The surface we are covering is a patch on a BrnT family toxin from an Alphaproteobacteria bacterium, where short helices and a loop lie alongside a few strands. Against it sits a three-helix minibinder of 72 residues. Every structure and every effect on binding here is computed, and none is measured.

Here is the target: MPLQIEFDPAKEATNLRVHGVSLAQAEALLEGFTVLQQDERFNYGETRIIAIGEIAGVEFTCVYTRRGEAYRVISLRRASRRERDVYREAKAAAARGEET

And here is the starting binder: QSEIEKLKKEFEKLVKKAKKLHKELGTSDFIVNQMQEAFNEAKDAKAKRKLIKFMKTEVKLLKKELEAVKAQ

Co-folded model of the target and the binder:
């Protein structure tokens, strides 16, 4: 059952220009283990979620909102060093059966 | 030996295509360099094939974006 991914064409163009990666790649990230954070910058009744995950073994950070069952992807970029450290610790803890 | 070298050659072709497309679009190819490093560090063929899949998808989507830009 594939995830329903959507995004604004303008955001796609911006993400390619700024980060060099297509927002469509977020499906792979969202299908795997993720560390989720709620973005505190609330806007127009939308809650943004920050997900740190992997694509092809490489850590990325994805920002999205939920629209029904769909993931509306806003940005996708290489995870920072701090984000990679957070992700790796959480993934290792999950592999040991620890809750985070 | 033979499979790993085939995967390396396939990945290098995809990297060249992606860099050319980024240049034509005027977009950053920084992610391509990061994925090249990941490919070099990947421990087995399975991990390398996942990176090839990433690059194939990226090339396809970059081509789509380039066509959209040219149609403007």
């Amino acid at each position: 059952m594939p995830l329903q991914i959507e995004f604004d064409p303008a955001k796609e163009a911006t993400n390619l220009r700024v980060h060099g990666v297509s927002l469509a790649q977020a499906e792979a990230l969202l299908e795997g283990f993720t560390v989720l954070q709620q973005d505190e910058r609330f806007n127009y009744g939308e809650t943004r979620i920050i997900a740190i995950g992997e694509i092809a073994g490489v850590e990325f950070t994805c920002v999205y909102t939920r629209r029904g069952e769909a993931y509306r992807v806003i940005s996708l970029r290489r995870a920072s060093r701090r984000e990679r450290d957070v992700y790796r610790e959480a993934k290792a803890a999950a592999a040991r059966g620890e809750e985070t | 030996q033979s499979e790993i070298e085939k995967l390396k050659k396939e990945f290098e072709k995809l990297v060249k295509k992606a860099k050319k497309l980024h240049k034509e679009l005027g977009t950053s190819d920084f992610i391509v360099n990061q994925m090249q490093e990941a490919f070099n560090e990947a421990k087995d063929a399975k991990a390398k094939r996942k990176l090839i899949k990433f690059m194939k998808t990226e090339v396809k989507l970059l081509k789509k974006e380039l066509e959209a830009v040219k149609a403007q």

The binder's second helix meets the target's G20, V58, F60 and R78, and the loop before it lies over L16 and R17. Its third helix runs across the target from A56, past V21 and Q25, to L16.

We begin with I to L at position 31, in the binder's second helix, which scores below the starting design. Leucine keeps isoleucine's contacts with the target's G20 and F60 and adds V21, but the binder's F54 loses V21. Moving the branch point may disturb how these hydrophobic neighbors share the space.

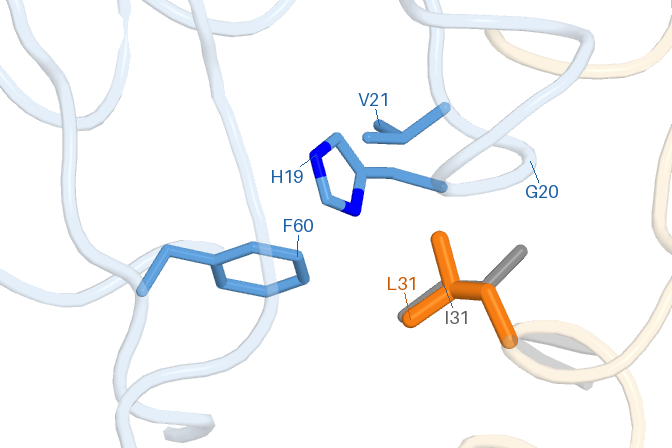
I to L at position 31 near the target's G20, V21 and F60, with the old side chain gray, the new one orange and target residues blue. These views use one predicted model apiece and draw its polar contacts as dashes; the description keeps to bonds found in a majority of the models.

Next comes T to A at position 27, in the binder's loop. It scores above the start and becomes the running best. Threonine rested against the target's L16 and R17, while alanine only grazes them. The binder's H22 leaves G20, but its F30 and I31 reach the target's R78, and Q34 trades packing there for a hydrogen bond. A smaller residue perhaps lets the second helix settle differently.

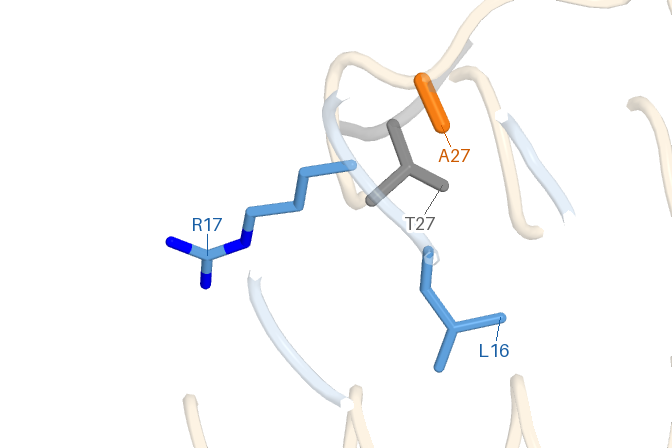
T to A at position 27, beside the target's L16 and R17.

With E to R at position 65, in the third helix, the design scores far below the running best. Glutamate touched the target's A13 and L16. Arginine keeps only L16, which the binder's L62 now loses. Reversing the charge near the target's R17 may be unfavorable, although no salt bridge is broken.

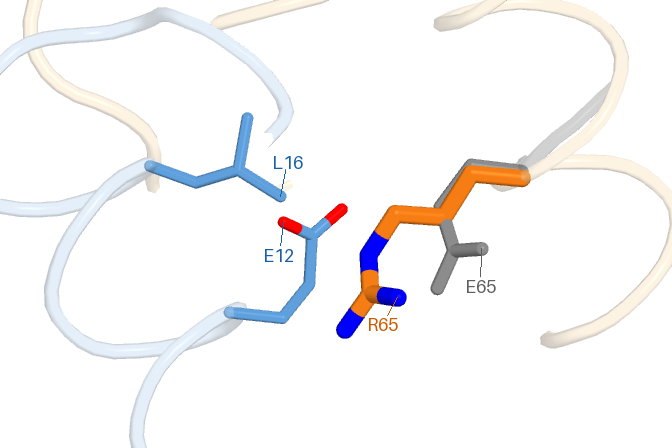
E to R at position 65 near the target's E12 and L16, with the old binder laid onto the new pose.

I to Y at position 31 also lands far below the running best. Isoleucine fitted among the target's G20, F60 and R78, but with tyrosine the binder cannot be placed reliably. Taken with leucine, this suggests a site particular about both shape and size.

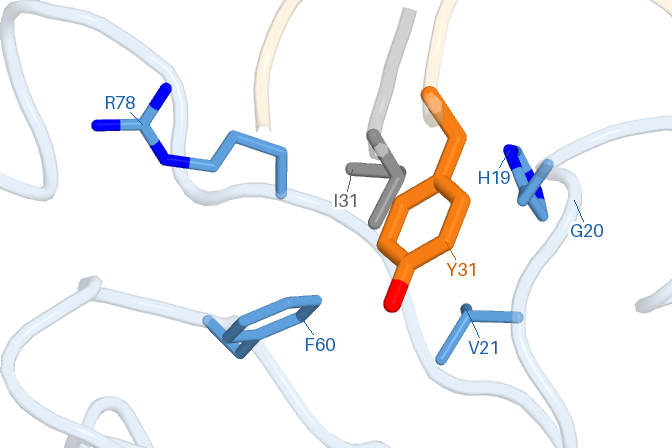
I to Y at position 31, among the target's G20, V21, F60 and R78.

One turn along, M to W at position 35 scores far below the running best. Methionine lay against the target's V58, and tryptophan leaves the docking uncertain. A flexible chain can probably follow this strand surface where a broad, rigid ring cannot.

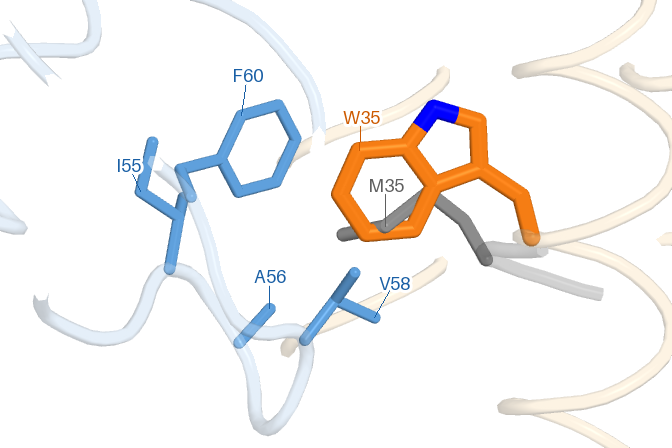
M to W at position 35, facing the target's V58 and F60.

Back in the third helix, F to G at position 54 drops the design far below the running best. Phenylalanine touched the target's V21, Q25, I55 and F60, and its backbone hydrogen-bonded to Q25. Glycine yields no dependable complex, presumably because it empties a hydrophobic pocket and loosens the helix.

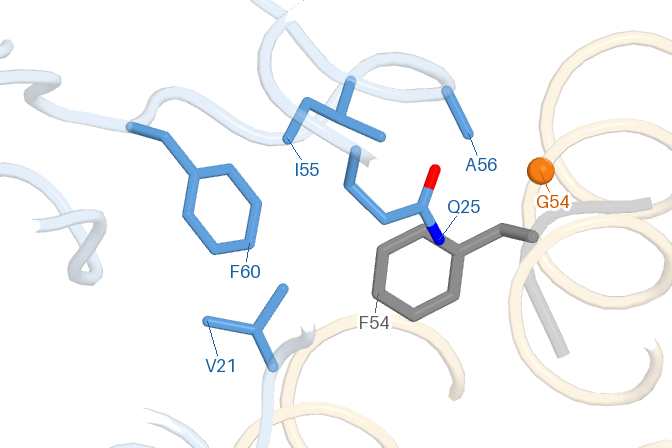
F to G at position 54, by the target's V21, Q25, I55 and F60.

The round with L to Y at position 51 ends far below the running best. Leucine covered the target's A56, whereas tyrosine meets V58. The binder's H22 and S28 gain hydrogen bonds to the target's backbone, but its I31 loses R78 and its F54 loses V21. The ring seems to shift the fit at the expense of the hydrophobic center.

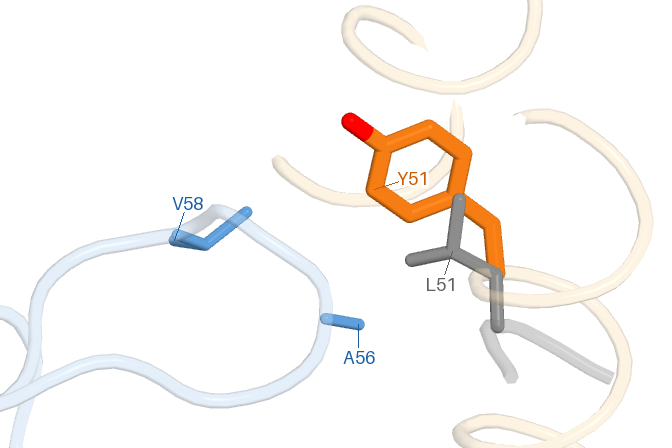
L to Y at position 51, near the target's A56 and V58.

What about E to R at position 58? It scores far below the running best. Glutamate sat against the target's V21 and S22, hydrogen-bonding to the S22 backbone and to Q25. With arginine, no trustworthy arrangement emerges. A carboxylate accepts hydrogen bonds and arginine's side chain donates them, so the chemistry is probably mismatched.

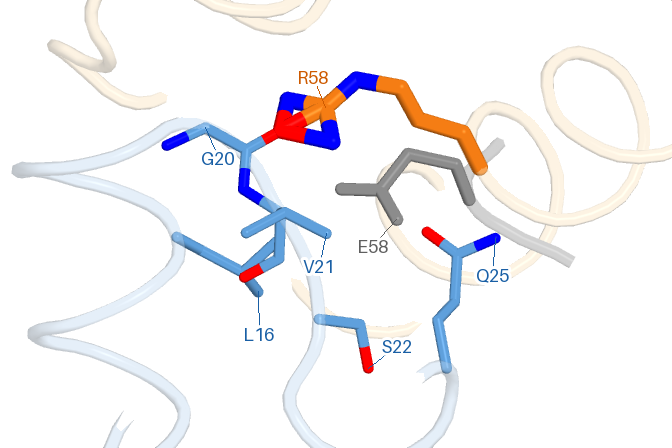
E to R at position 58, opposite the target's V21, S22 and Q25.

In the loop, A to Q at position 27 falls far below the running best. Alanine just brushed the target's L16 and R17, and with glutamine the binder's position becomes unclear. As the threonine result suggested, room here appears scarce.

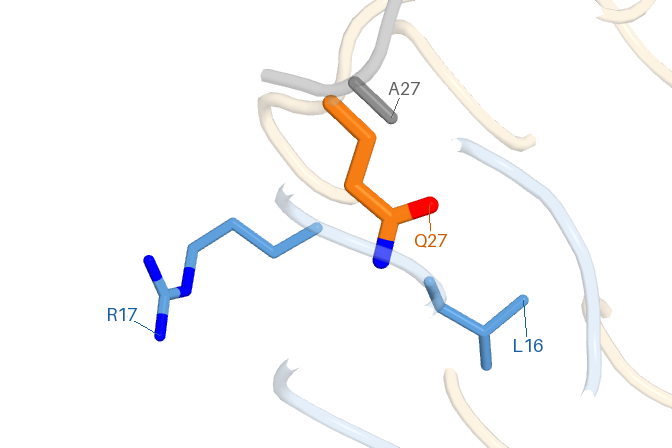
A to Q at position 27, beside the target's L16 and R17.

F to L at position 54 likewise scores far below the running best. The ring's contacts with the target's V21, Q25, I55 and F60 give way to an unreliable model. Leucine is hydrophobic and favors helices, so the pocket probably needs phenylalanine's size and flat shape as well.

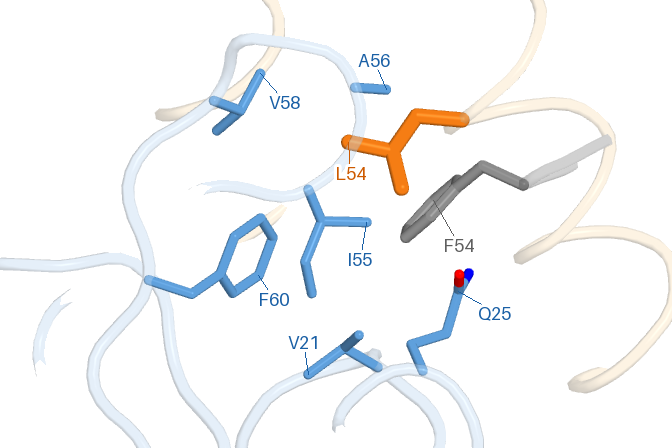
F to L at position 54, by the target's V21, Q25, I55 and F60.

For L to I at position 51, the result is below the running best. Leucine's contact with the target's A56 dwindles to a light touch. Since tyrosine also gives up that contact, leucine's shape seems suited to covering this small residue.

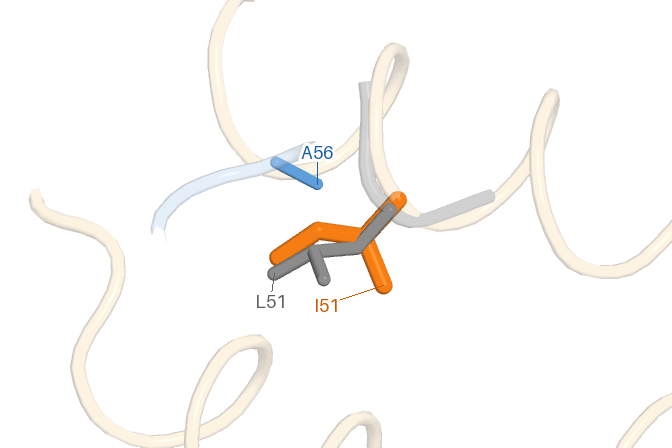
L to I at position 51, next to the target's A56.

G to A at position 26, in the binder's loop, scores far below the running best. Glycine skimmed the target's R17, and alanine has no lasting contact. The binder's F30 loses R78, while its H22, S28 and Q34 gain contacts with the target's G20, R17 and R78, respectively. These shifts do not explain so large a drop.

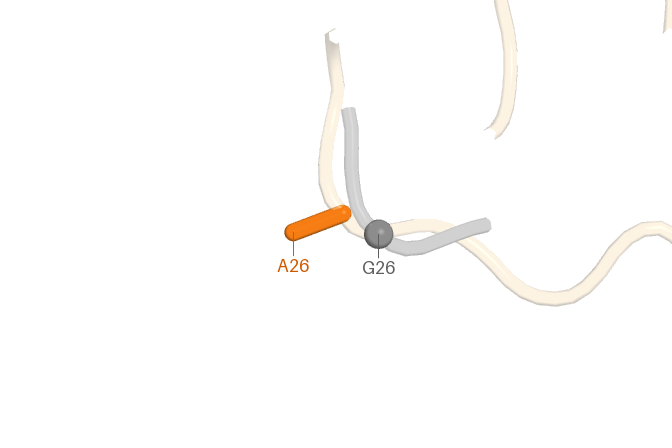
G to A at position 26, with no target residue close enough to draw.

Then L to V at position 62, in the third helix, scores above the running best and is carried forward. Leucine pressed on the target's L16, which valine hardly reaches. The binder's L25 now meets L16 and its H22 regains G20, though F54 loses the target's F60. The shorter side chain may let the first helix move closer.

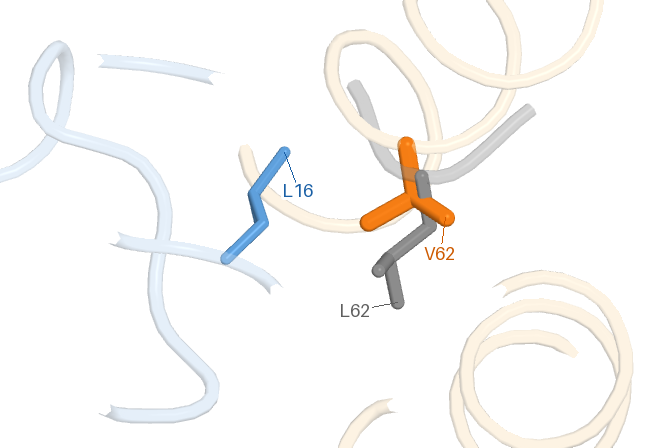
L to V at position 62, near the target's L16.

In the second helix, Q to H at position 34 comes in below the running best. Glutamine hydrogen-bonded to the target's R78, but histidine makes only faint contact. Its ring probably cannot present an acceptor to arginine as readily as an amide does.

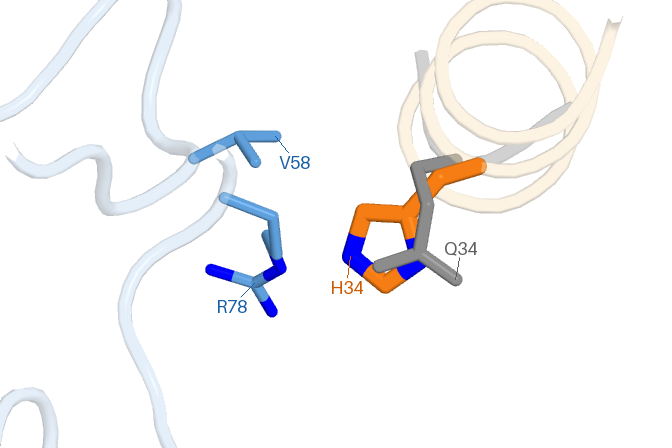
Q to H at position 34, near the target's V58 and R78.

L to H at position 61 scores above the running best, and we keep it. Leucine touched the target's S22 and A24. Histidine retains A24, while the binder's T57 gains A24 and its E58 gains packing against S22. A more polar residue may suit this edge and let the third helix seat more closely.

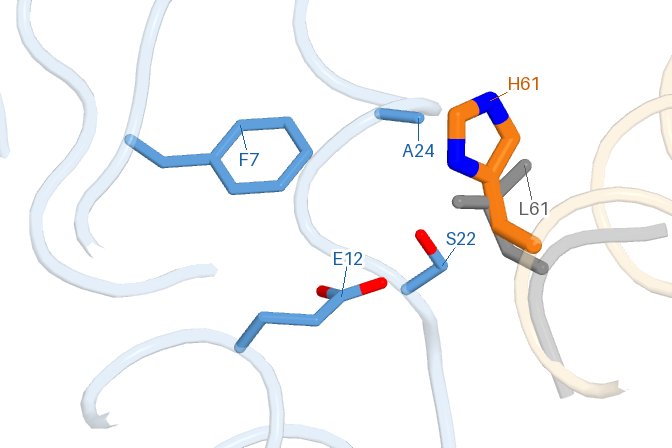
L to H at position 61, among the target's F7, E12, S22 and A24.

Q to N at position 34 scores level with the running best, so glutamine stays. The shorter amide still hydrogen-bonds to the target's R78. Set beside histidine, this suggests that the bond matters more than the length.

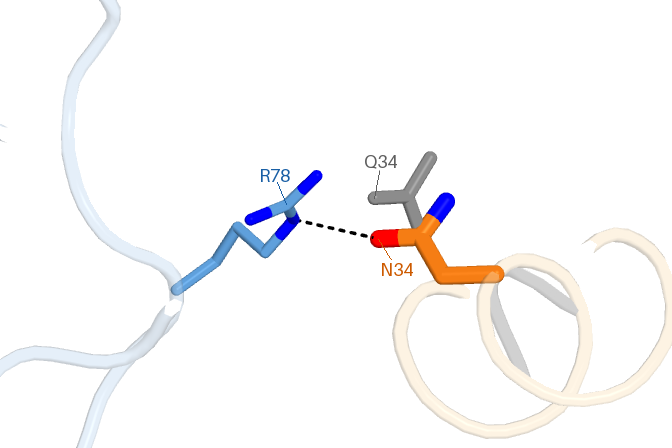
Q to N at position 34, facing the target's R78.

With G to Q at position 26, the design scores about even with the running best, and glycine remains. Both residues only skim the target's R17, and the binder's L25 loses L16. Glycine is apparently not essential in this background, which leaves the earlier alanine result unexplained.

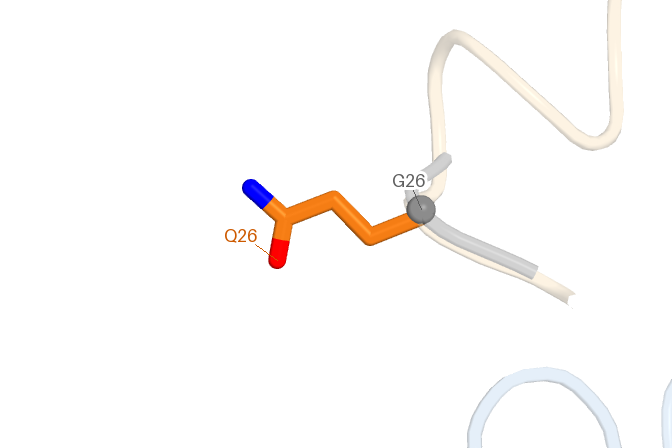
G to Q at position 26, with no target residue close enough to draw.

A to S at position 27 scores much the same as the running best and is not kept. Serine brushes the target's L16 and R17 as alanine does, along with G20, while the binder's E58 loses its packing against S22. Alanine and serine are both smaller than threonine and glutamine, so size seems to be what counts.

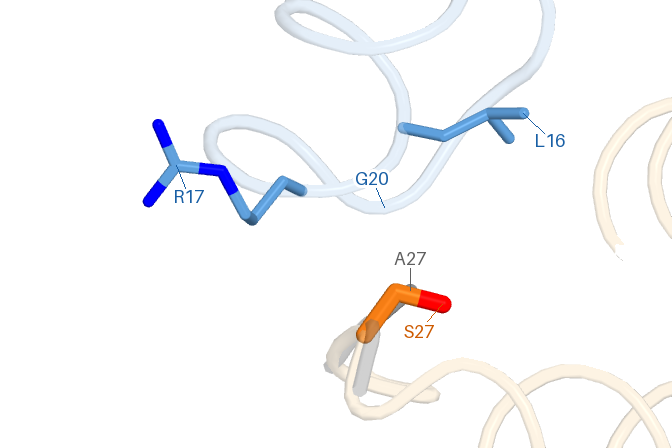
A to S at position 27, beside the target's L16, R17 and G20.

The overall best design carries three mutations: T to A at position 27, L to V at position 62 and L to H at position 61. It scores far above the start, and its interface is predicted with confidence.

Here is its sequence: QSEIEKLKKEFEKLVKKAKKLHKELGASDFIVNQMQEAFNEAKDAKAKRKLIKFMKTEVKHVKKELEAVKAQ

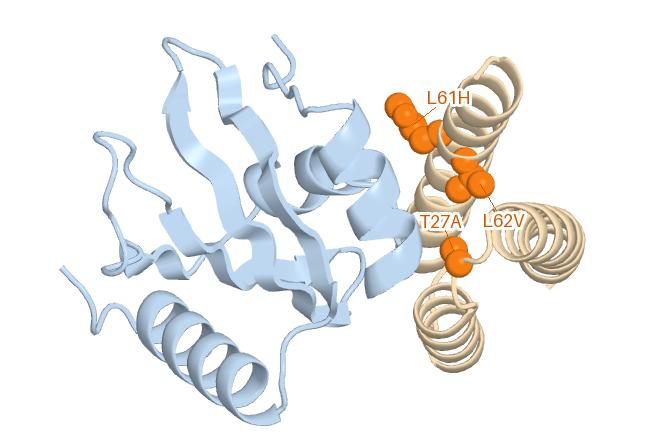
The whole final complex, with the target pale blue, the binder pale orange and the side chains that differ from the start as orange spheres.

So what does this target want? The predictions favor a closely fitted hydrophobic center, with the binder's F54 against the target's V21, Q25 and I55, I31 over G20 and F60, M35 on V58, and L51 on A56. Around it they favor hydrogen-bond acceptors: glutamate at 58 for the target's S22 backbone and Q25, and an amide at 34 for R78. Near the target's L16 they prefer alanine or serine at binder position 27, valine at 62 and glutamate at 65, and beside A24 they prefer histidine at 61.

They argue against bulky rings at binder positions 31, 35 and 51, a smaller residue at 54, a long side chain at 27, and arginine at 58 or 65. Even exchanging leucine and isoleucine at 31 or 51 carries a predicted cost, so the models favor leaving the center intact and adjusting its edges.